Side-chain changes in a minibinder against a Rit1 DUSP-like domain

A tyrosine on a β-strand of the target offers a binder two things at once: an aromatic ring to pack against and a backbone free to pair with another strand. The target is the Rit1 DUSP-like domain-containing protein from Mesangiospermae, possibly represented here by a single domain, and the design is a 72-residue minibinder. All structures and binding outcomes described here come from computation, not measurement.

Target sequence: MFGAAADSADIDCILNCDRESISVSLPSAEAYLHLPTLSSKFDRFSLFNNLHSAVNFAQLNLSQGKRLLVCCDNGEDISVCVCLAILMSLFDEKGTYDDGKSFSVTRVTKWDMRRRLVYVCKFATNARPSRGNLRQVFNFLIAGNGVQQSPIDETTLHPQDLKNLDRICL

Starting design: MIEIRDGRVTVRSPKGRIVFEAPAREVNVRAEKRDGQYLAVIRRGESMELILRISRAEYERVKALIEREVAR

Folding the sequences together gives this model.
């Protein structure tokens, strides 16, 4: 239940991933997308199938300088995963919006996804994304990343770091 | 920008990127006026609902497109 009314005064666009739509009383919002998404416990592909639409909606609105709220029923899992997919797809490693420029020229790794997840969790302190939903995010990102894979040392992770990431999120 | 042509509904960003696309037979497109605002509402059954605030000019254009498609 993260539709904090005070925060909505500064929100231009809403991406709602809850199974239930919110009230259509959105006089302050300029855009609303409802993508009812099931937990991976009930549907292993629900999030994966919705991420393309979610990222496209985010791109439409963020490219225009609008502020986006991503929500689900409790804000702990699905909305965190959608936020991560948006962050990876449309923002550079410093958290600056770049319309997917960095994503288009950089190989997607589990280490980079994990690093960005830690960043998201600093702001969403109740975040508890499931391994199944995180797997769907990674699968979405590698499928959508059309970068010709080259052996760039800059993207190579230390094996120890990769094991730690798998223990927590993947 | 919302377009309905060749049996497809597309929504494009100001930069021209397609941000939604589907066969027109799979979606319901409506132009609505609520509380002095003009809206385009696109639904794909129960799997997706997209609501965009649009200009009056876009509203009139979308209404005309919908009326033409209903006649198909």
């Amino acid at each position: 239940m993260f539709g904090a009314a005070a925060d909505s005064a500064d929100i231009d666009c809403i991406l709602n991933c809850d199974r239930e739509s919110i009230s259509v009383s959105l006089p302050s919002a300029e855009a609303y997308l409802h993508l009812p998404t099931l937990s991976s416990k009930f549907d292993r592909f629900s999030l994966f199938n919705n991420l393309h639409s979610a990222v496209n909606f985010a791109q439409l609105n963020l490219s225009q300088g609008k502020r986006l709220l991503v929500c689900c029923d409790n804000g702990e899992d699905i909305s965190v995963c959608v936020c991560l997919a948006i962050l990876m797809s449309l923002f550079d490693e410093k958290g600056t919006y770049d319309d997917g420029k960095s994503f288009s020229v950089t190989r997607v790794t589990k280490w980079d996804m994990r690093r960005r997840l830690v960043y998201v969790c600093k702001f969403a302190t109740n975040a508890r994304p499931s391994r199944g939903n995180l797997r769907q995010v990674f699968n979405f990102l590698i499928a959508g990343n059309g970068v010709q894979q080259s052996p760039i040392d800059e993207t190579t992770l230390h094996p120890q770091d990769l094991k730690n990431l798998d223990r927590i999120c993947l | 920008m919302i377009e309905i042509r060749d049996g497809r509904v597309t929504v494009r960003s100001p930069k021209g990127r397609i941000v939604f696309e589907a066969p027109a037979r799979e979606v319901n497109v409506r132009a609505e006026k609520r509380d002095g605002q003009y809206l385009a509402v696109i639904r794909r059954g129960e799997s997706m609902e997209l609501i965009l605030r649009i200009s009056r000019a876009e509203y009139e254009r979308v209404k005309a497109l919908i009326e033409r498609e209903v006649a198909r």

In the starting model, the binder's sixth strand runs alongside this tyrosine, Y32. Binder residues E49, I51 and R53 form backbone hydrogen bonds with target H34, Y32 and E30, respectively, while binder M48 and L50 cover nearby hydrophobic side chains. Binder P14, R17 and V19 meet a target helix at Q64, Q59 and L60. Each candidate is made from the running best, initially the starting design, and compared with it.

1. I51F replaces an isoleucine that rests against target Y32 and pairs with its backbone. Predicted affinity falls sharply, and the binder can no longer be placed reliably. A rigid phenyl ring may be too bulky for the space beside the tyrosine.

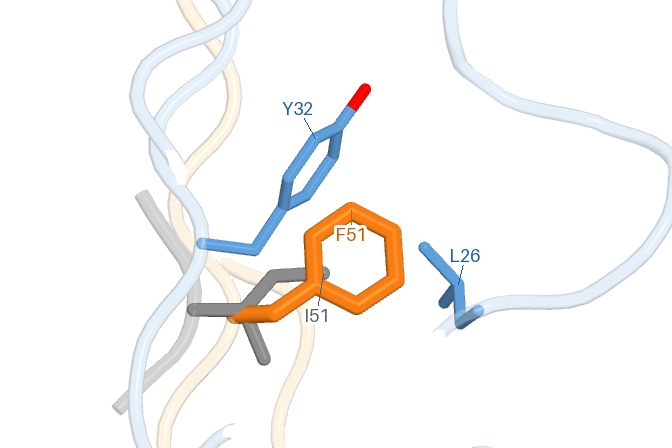
I51F beside target L26 and Y32, with the old side chain in gray, the new one in orange and target residues in blue. Only one of the repeated predictions is pictured each time, with dashes for its possible hydrogen bonds; the text counts only contacts that most of the models share.

2. L50M/R53D alters a leucine lying on target L33 and F57, and an arginine that contacts target E30 and hydrogen-bonds to the P27 backbone. The pair is computed to be favorable and becomes the running best. M50 retains only L33, D53 keeps the packing and backbone bond with E30 but not the bond to P27, and binder E49 gains a hydrogen bond to target S21. The strand may settle differently, although neither change can be credited alone.

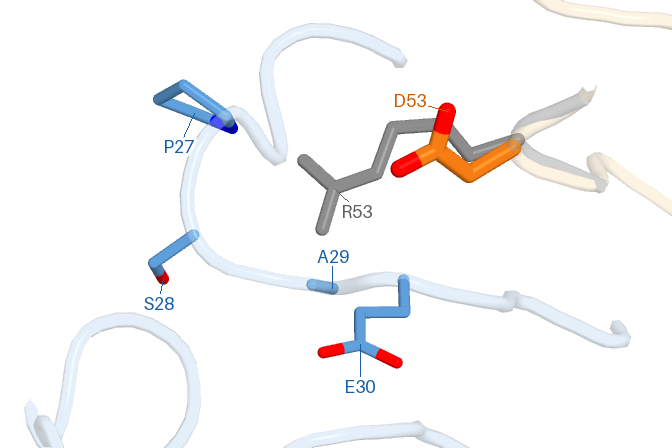
R53D with target P27, S28, A29 and E30.

3. K15E/E49L changes a loop lysine with no lasting target contact and the glutamate bonded to target S21 and the H34 backbone. The calculation strongly disfavors it and finds no dependable binding mode. Leucine's side chain cannot hydrogen-bond to serine, a plausible cause that this pair does not isolate.

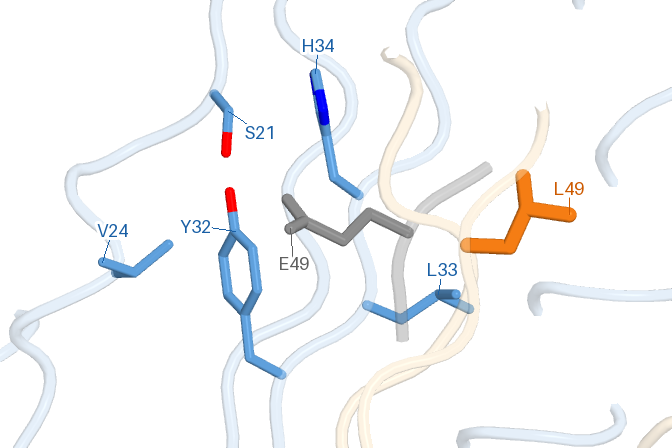
E49L overlaid on the earlier design's pose, near target S21, Y32 and H34.

4. E49A/I51M replaces the same glutamate together with the isoleucine on target Y32. The modelled interface deteriorates severely, leaving the binder's position uncertain. Losing the carboxylate could be responsible, as could exchanging a β-branched, strand-favoring residue for flexible methionine.

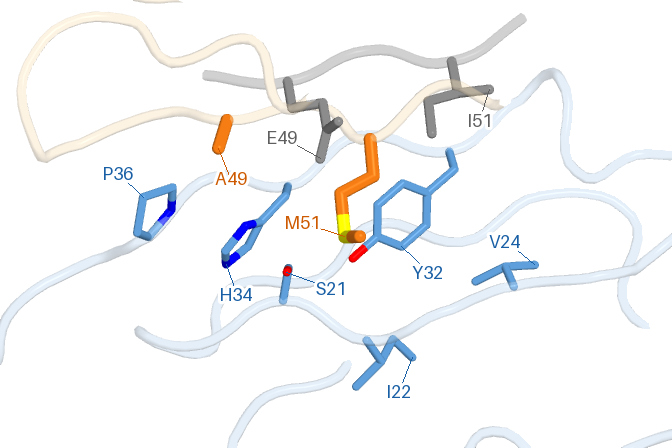
E49A/I51M among target residues including S21, Y32 and H34.

5. E21A trims a glutamate on the binder's third strand that has no regular partner on the target. Predicted affinity falls. The alanine has no partner either, but the bond from binder E49 to target S21 disappears. The effect appears indirect, and local contacts do not explain it.

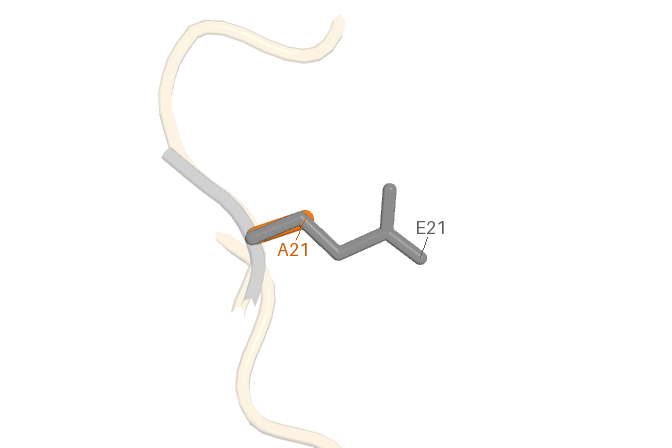
E21A, with no target residue close enough to be drawn.

6. R17H exchanges the loop arginine lying against target Q59. The change is computed to be highly unfavorable. Histidine only grazes target Q59 and D99, and binder E49 again loses its bond to S21. The shorter, mostly neutral side chain probably lacks the reach to hold this part of the site.

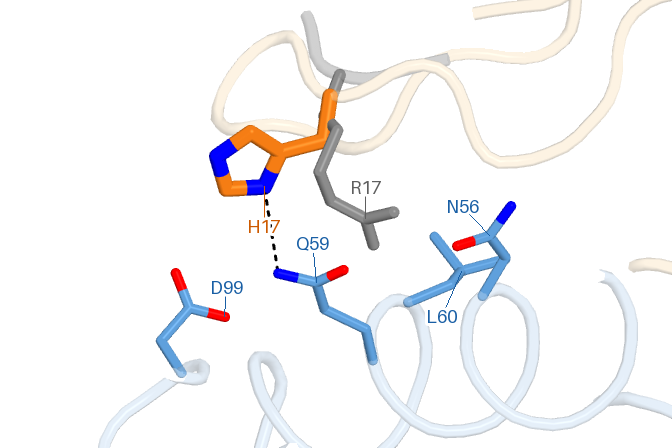
R17H with target N56, Q59, L60 and D99.

7. R34Q replaces an arginine on the binder's fourth strand that brushes target L26. This candidate is disfavored by the calculation. Glutamine makes no persistent contact, and the bond between binder E49 and target S21 is lost once more, suggesting that it is sensitive to small shifts in the binder's seating.

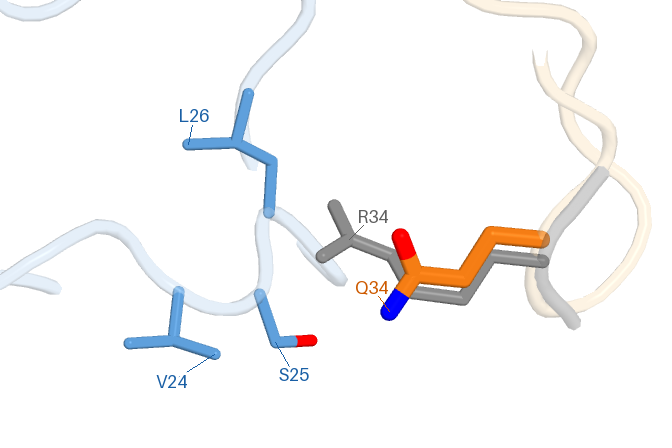
R34Q near target V24, S25 and L26.

8. K15E/I18T changes two loop residues, a lysine without a stable target contact and an isoleucine in marginal contact with target N56. Predicted affinity rises, and both changes are carried forward. E15 lightly touches target S63, while T18 remains at the fringe of N56. Such faint contacts do not explain the gain. That K15E is tolerated here does, however, point toward E49L as the liability in candidate 3.

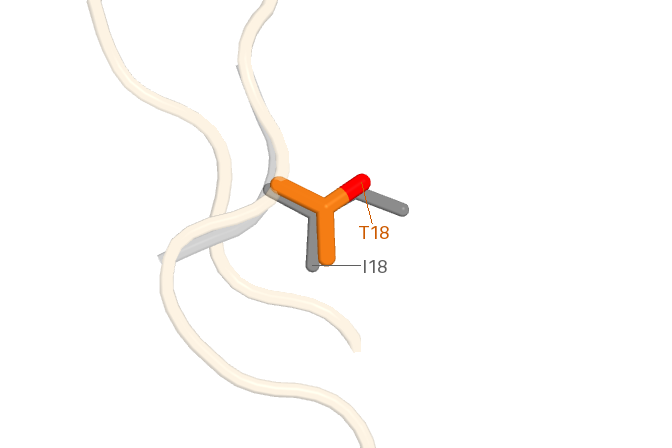
I18T, with no target residue near enough to appear.

9. M48S/E49P replaces the methionine covering target L33 and L35, and the glutamate that now bonds to target S23 as well as S21 and the H34 backbone. Predicted affinity drops steeply, and no well-defined complex emerges. Serine offers little hydrophobic surface and proline lacks the amide hydrogen used in strand pairing, so either could undo the interface.

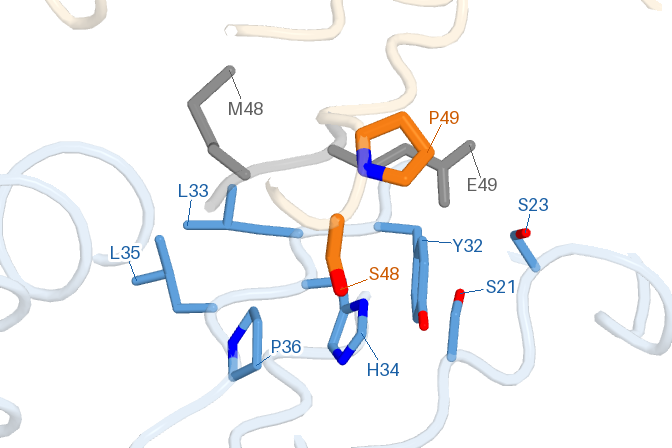
M48S/E49P overlaid on the earlier design's pose, near target S21, S23, L33, H34 and L35.

10. L39Y/M50W puts aromatic rings in place of a fifth-strand leucine with no consistent target contact and the methionine on target L33. The combination is heavily disfavored by the calculation, which cannot settle on a bound arrangement. Tryptophan may crowd a space that accommodates leucine or methionine, though the tyrosine could also contribute.

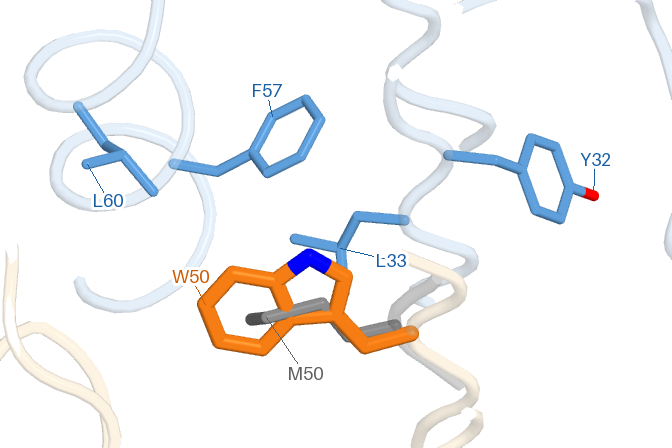
M50W with target Y32, L33, F57 and L60.

11. L39R changes only that fifth-strand leucine, which does not regularly reach the target. The modelled interface improves, making this the running best. R39 hydrogen-bonds to the backbone of target L26, P27 and A29. Arginine's length and multiple donors probably suit this loop, where one guanidinium group can engage several carbonyl oxygens.

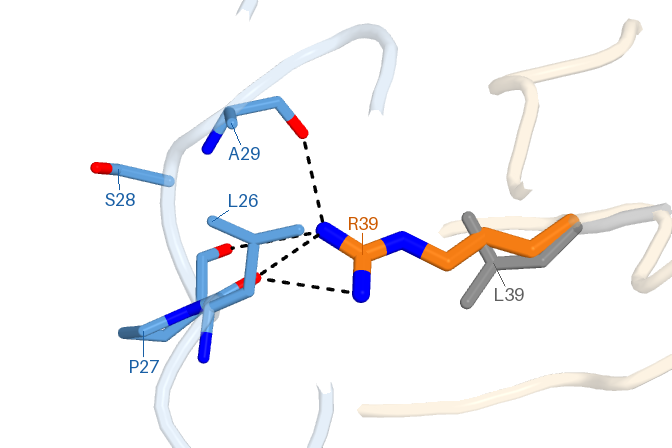
L39R beside target L26, P27, S28 and A29.

12. R17H/S47W replaces the arginine on target Q59, which by now also forms a salt bridge with target D99, and a serine that skims target H34, L35 and P36. The result is a large fall in predicted affinity, with no trustworthy placement of the binder. R17H was already costly alone and may be sufficient cause, leaving the tryptophan's effect unknown.

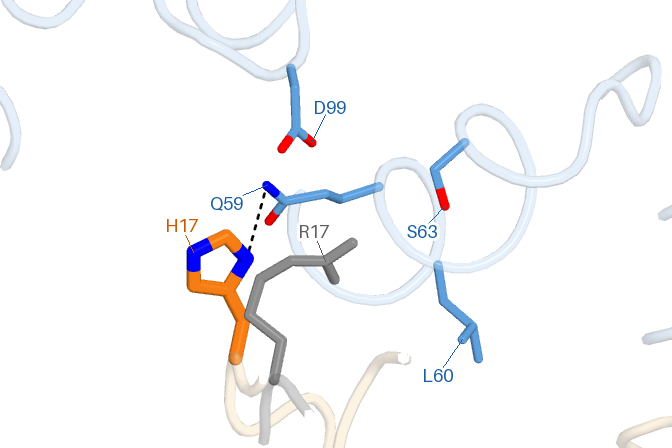
R17H with target Q59, L60, S63 and D99.

13. R17Y/I51E alters the same arginine and the isoleucine now packed against target S23 and Y32. The pair is computed to be very unfavorable, and its bound geometry is unresolved. Tyrosine cannot supply the salt bridge, while glutamate brings charge to a position that held a nonpolar side chain. Either or both may matter.

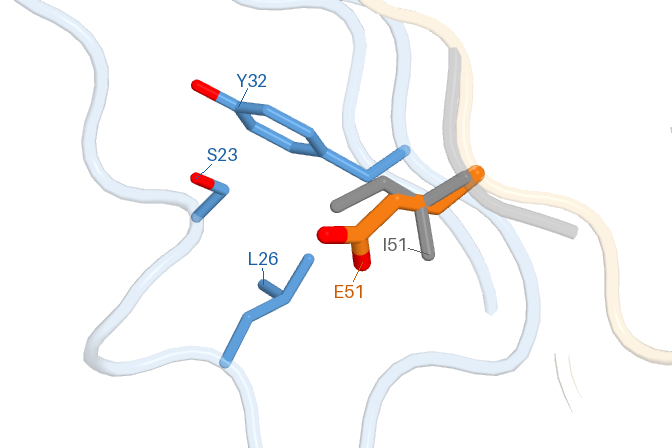
I51E overlaid on the earlier design's pose, with target S23, L26 and Y32.

14. V19H/R39V replaces a valine that contacts target N56 and L60 and bonds to N56 through its own backbone, along with the arginine that holds the target loop around P27. The modelled interface deteriorates greatly, and no convincing complex remains. Valine cannot reproduce the arginine's hydrogen bonds, and histidine may be too large and polar to sit against L60.

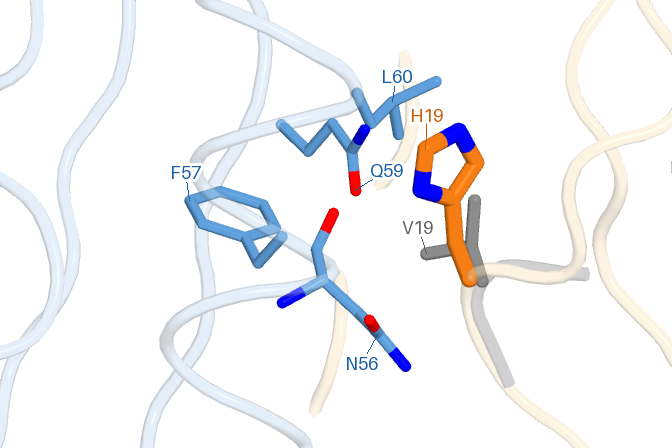
V19H overlaid on the earlier design's pose, with target N56, F57, Q59 and L60.

15. E15Y exchanges the loop glutamate that just reaches target S63. Predicted affinity falls markedly. Tyrosine makes the same glancing contact, so the contacts leave the loss unexplained. Lysine and glutamate have both been accommodated here, hinting that the position prefers a flexible, well-solvated side chain.

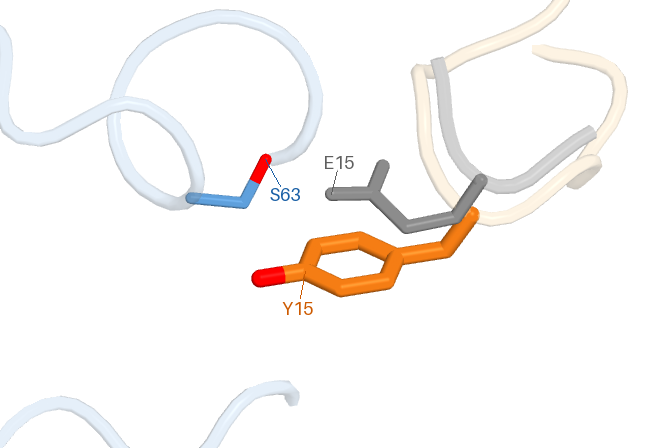
E15Y next to target S63.

16. R17T shortens the residue that lies on target Q59 and pairs with the charge of D99. The calculation disfavors the change. Threonine keeps only a faint contact with Q59, the salt bridge is gone, and binder V19 loses its backbone bond to target N56. As with histidine, the likely shortfall is in length and positive charge.

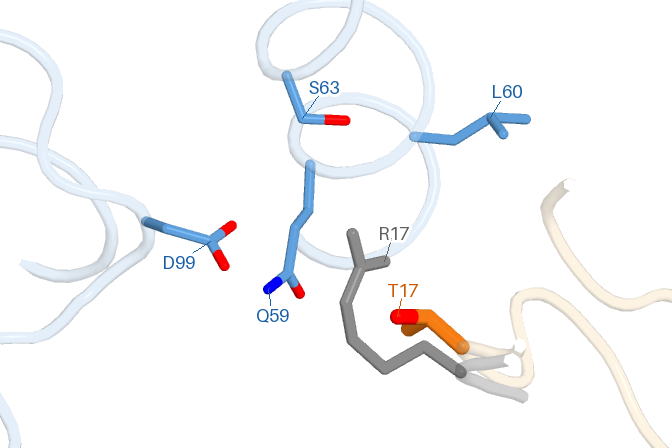
R17T with target Q59, L60, S63 and D99.

17. M48F/E49G changes the methionine on target L33 and L35 and the glutamate bonded to target S21, S23 and H34. It is computed to be strongly unfavorable, and the binder finds no reliable position. Glycine removes the side chain that reaches the serines and probably loosens the strand, but its effect cannot be separated from that of phenylalanine.

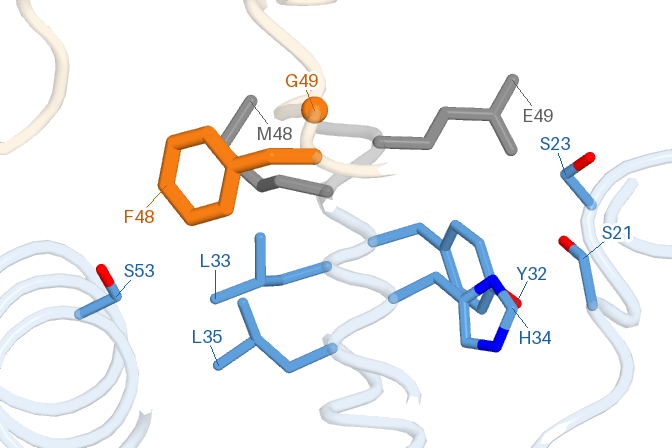
M48F/E49G overlaid on the earlier design's pose, near target S21, S23, L33, H34 and L35.

The best design overall is candidate 11, which carries K15E/I18T/L39R/L50M/R53D. It is computed to be far more favorable than the starting design, and its interface is modelled with confidence.

Final design: MIEIRDGRVTVRSPEGRTVFEAPAREVNVRAEKRDGQYRAVIRRGESMEMILDISRAEYERVKALIEREVAR

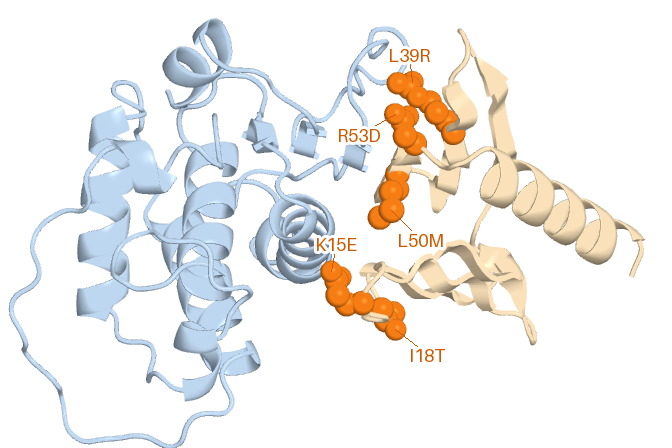
The final complex, with the target in pale blue, the binder in pale orange and side chains that differ from the start as orange spheres.

For this target, the predictions favor a binder strand whose positions 49, 51 and 53 pair with the backbone of target H34, Y32 and E30. Along it, they favor glutamate at 49 for target S21 and S23, isoleucine at 51 against Y32, and flexible hydrophobic residues at 48 and 50 over the L33 and L35 patch. Position 53 keeps its backbone bond as either arginine or aspartate.

Two binder arginines flank this strand in the favored model: R39, the only improvement traced to a single change, bonds to the backbone of the target loop, and R17 reaches target Q59 and D99. Compact, nonpolar P14 and V19 complete the binder's contact with the helix. The predictions argue against shortening R17, placing aromatic rings at binder positions 15 or 51, and assuming that peripheral binder residues such as E21 and R34 are free to change. Replacing E49, or introducing tryptophan at 50 or histidine at 19, is also disfavored, although that evidence comes only from paired changes.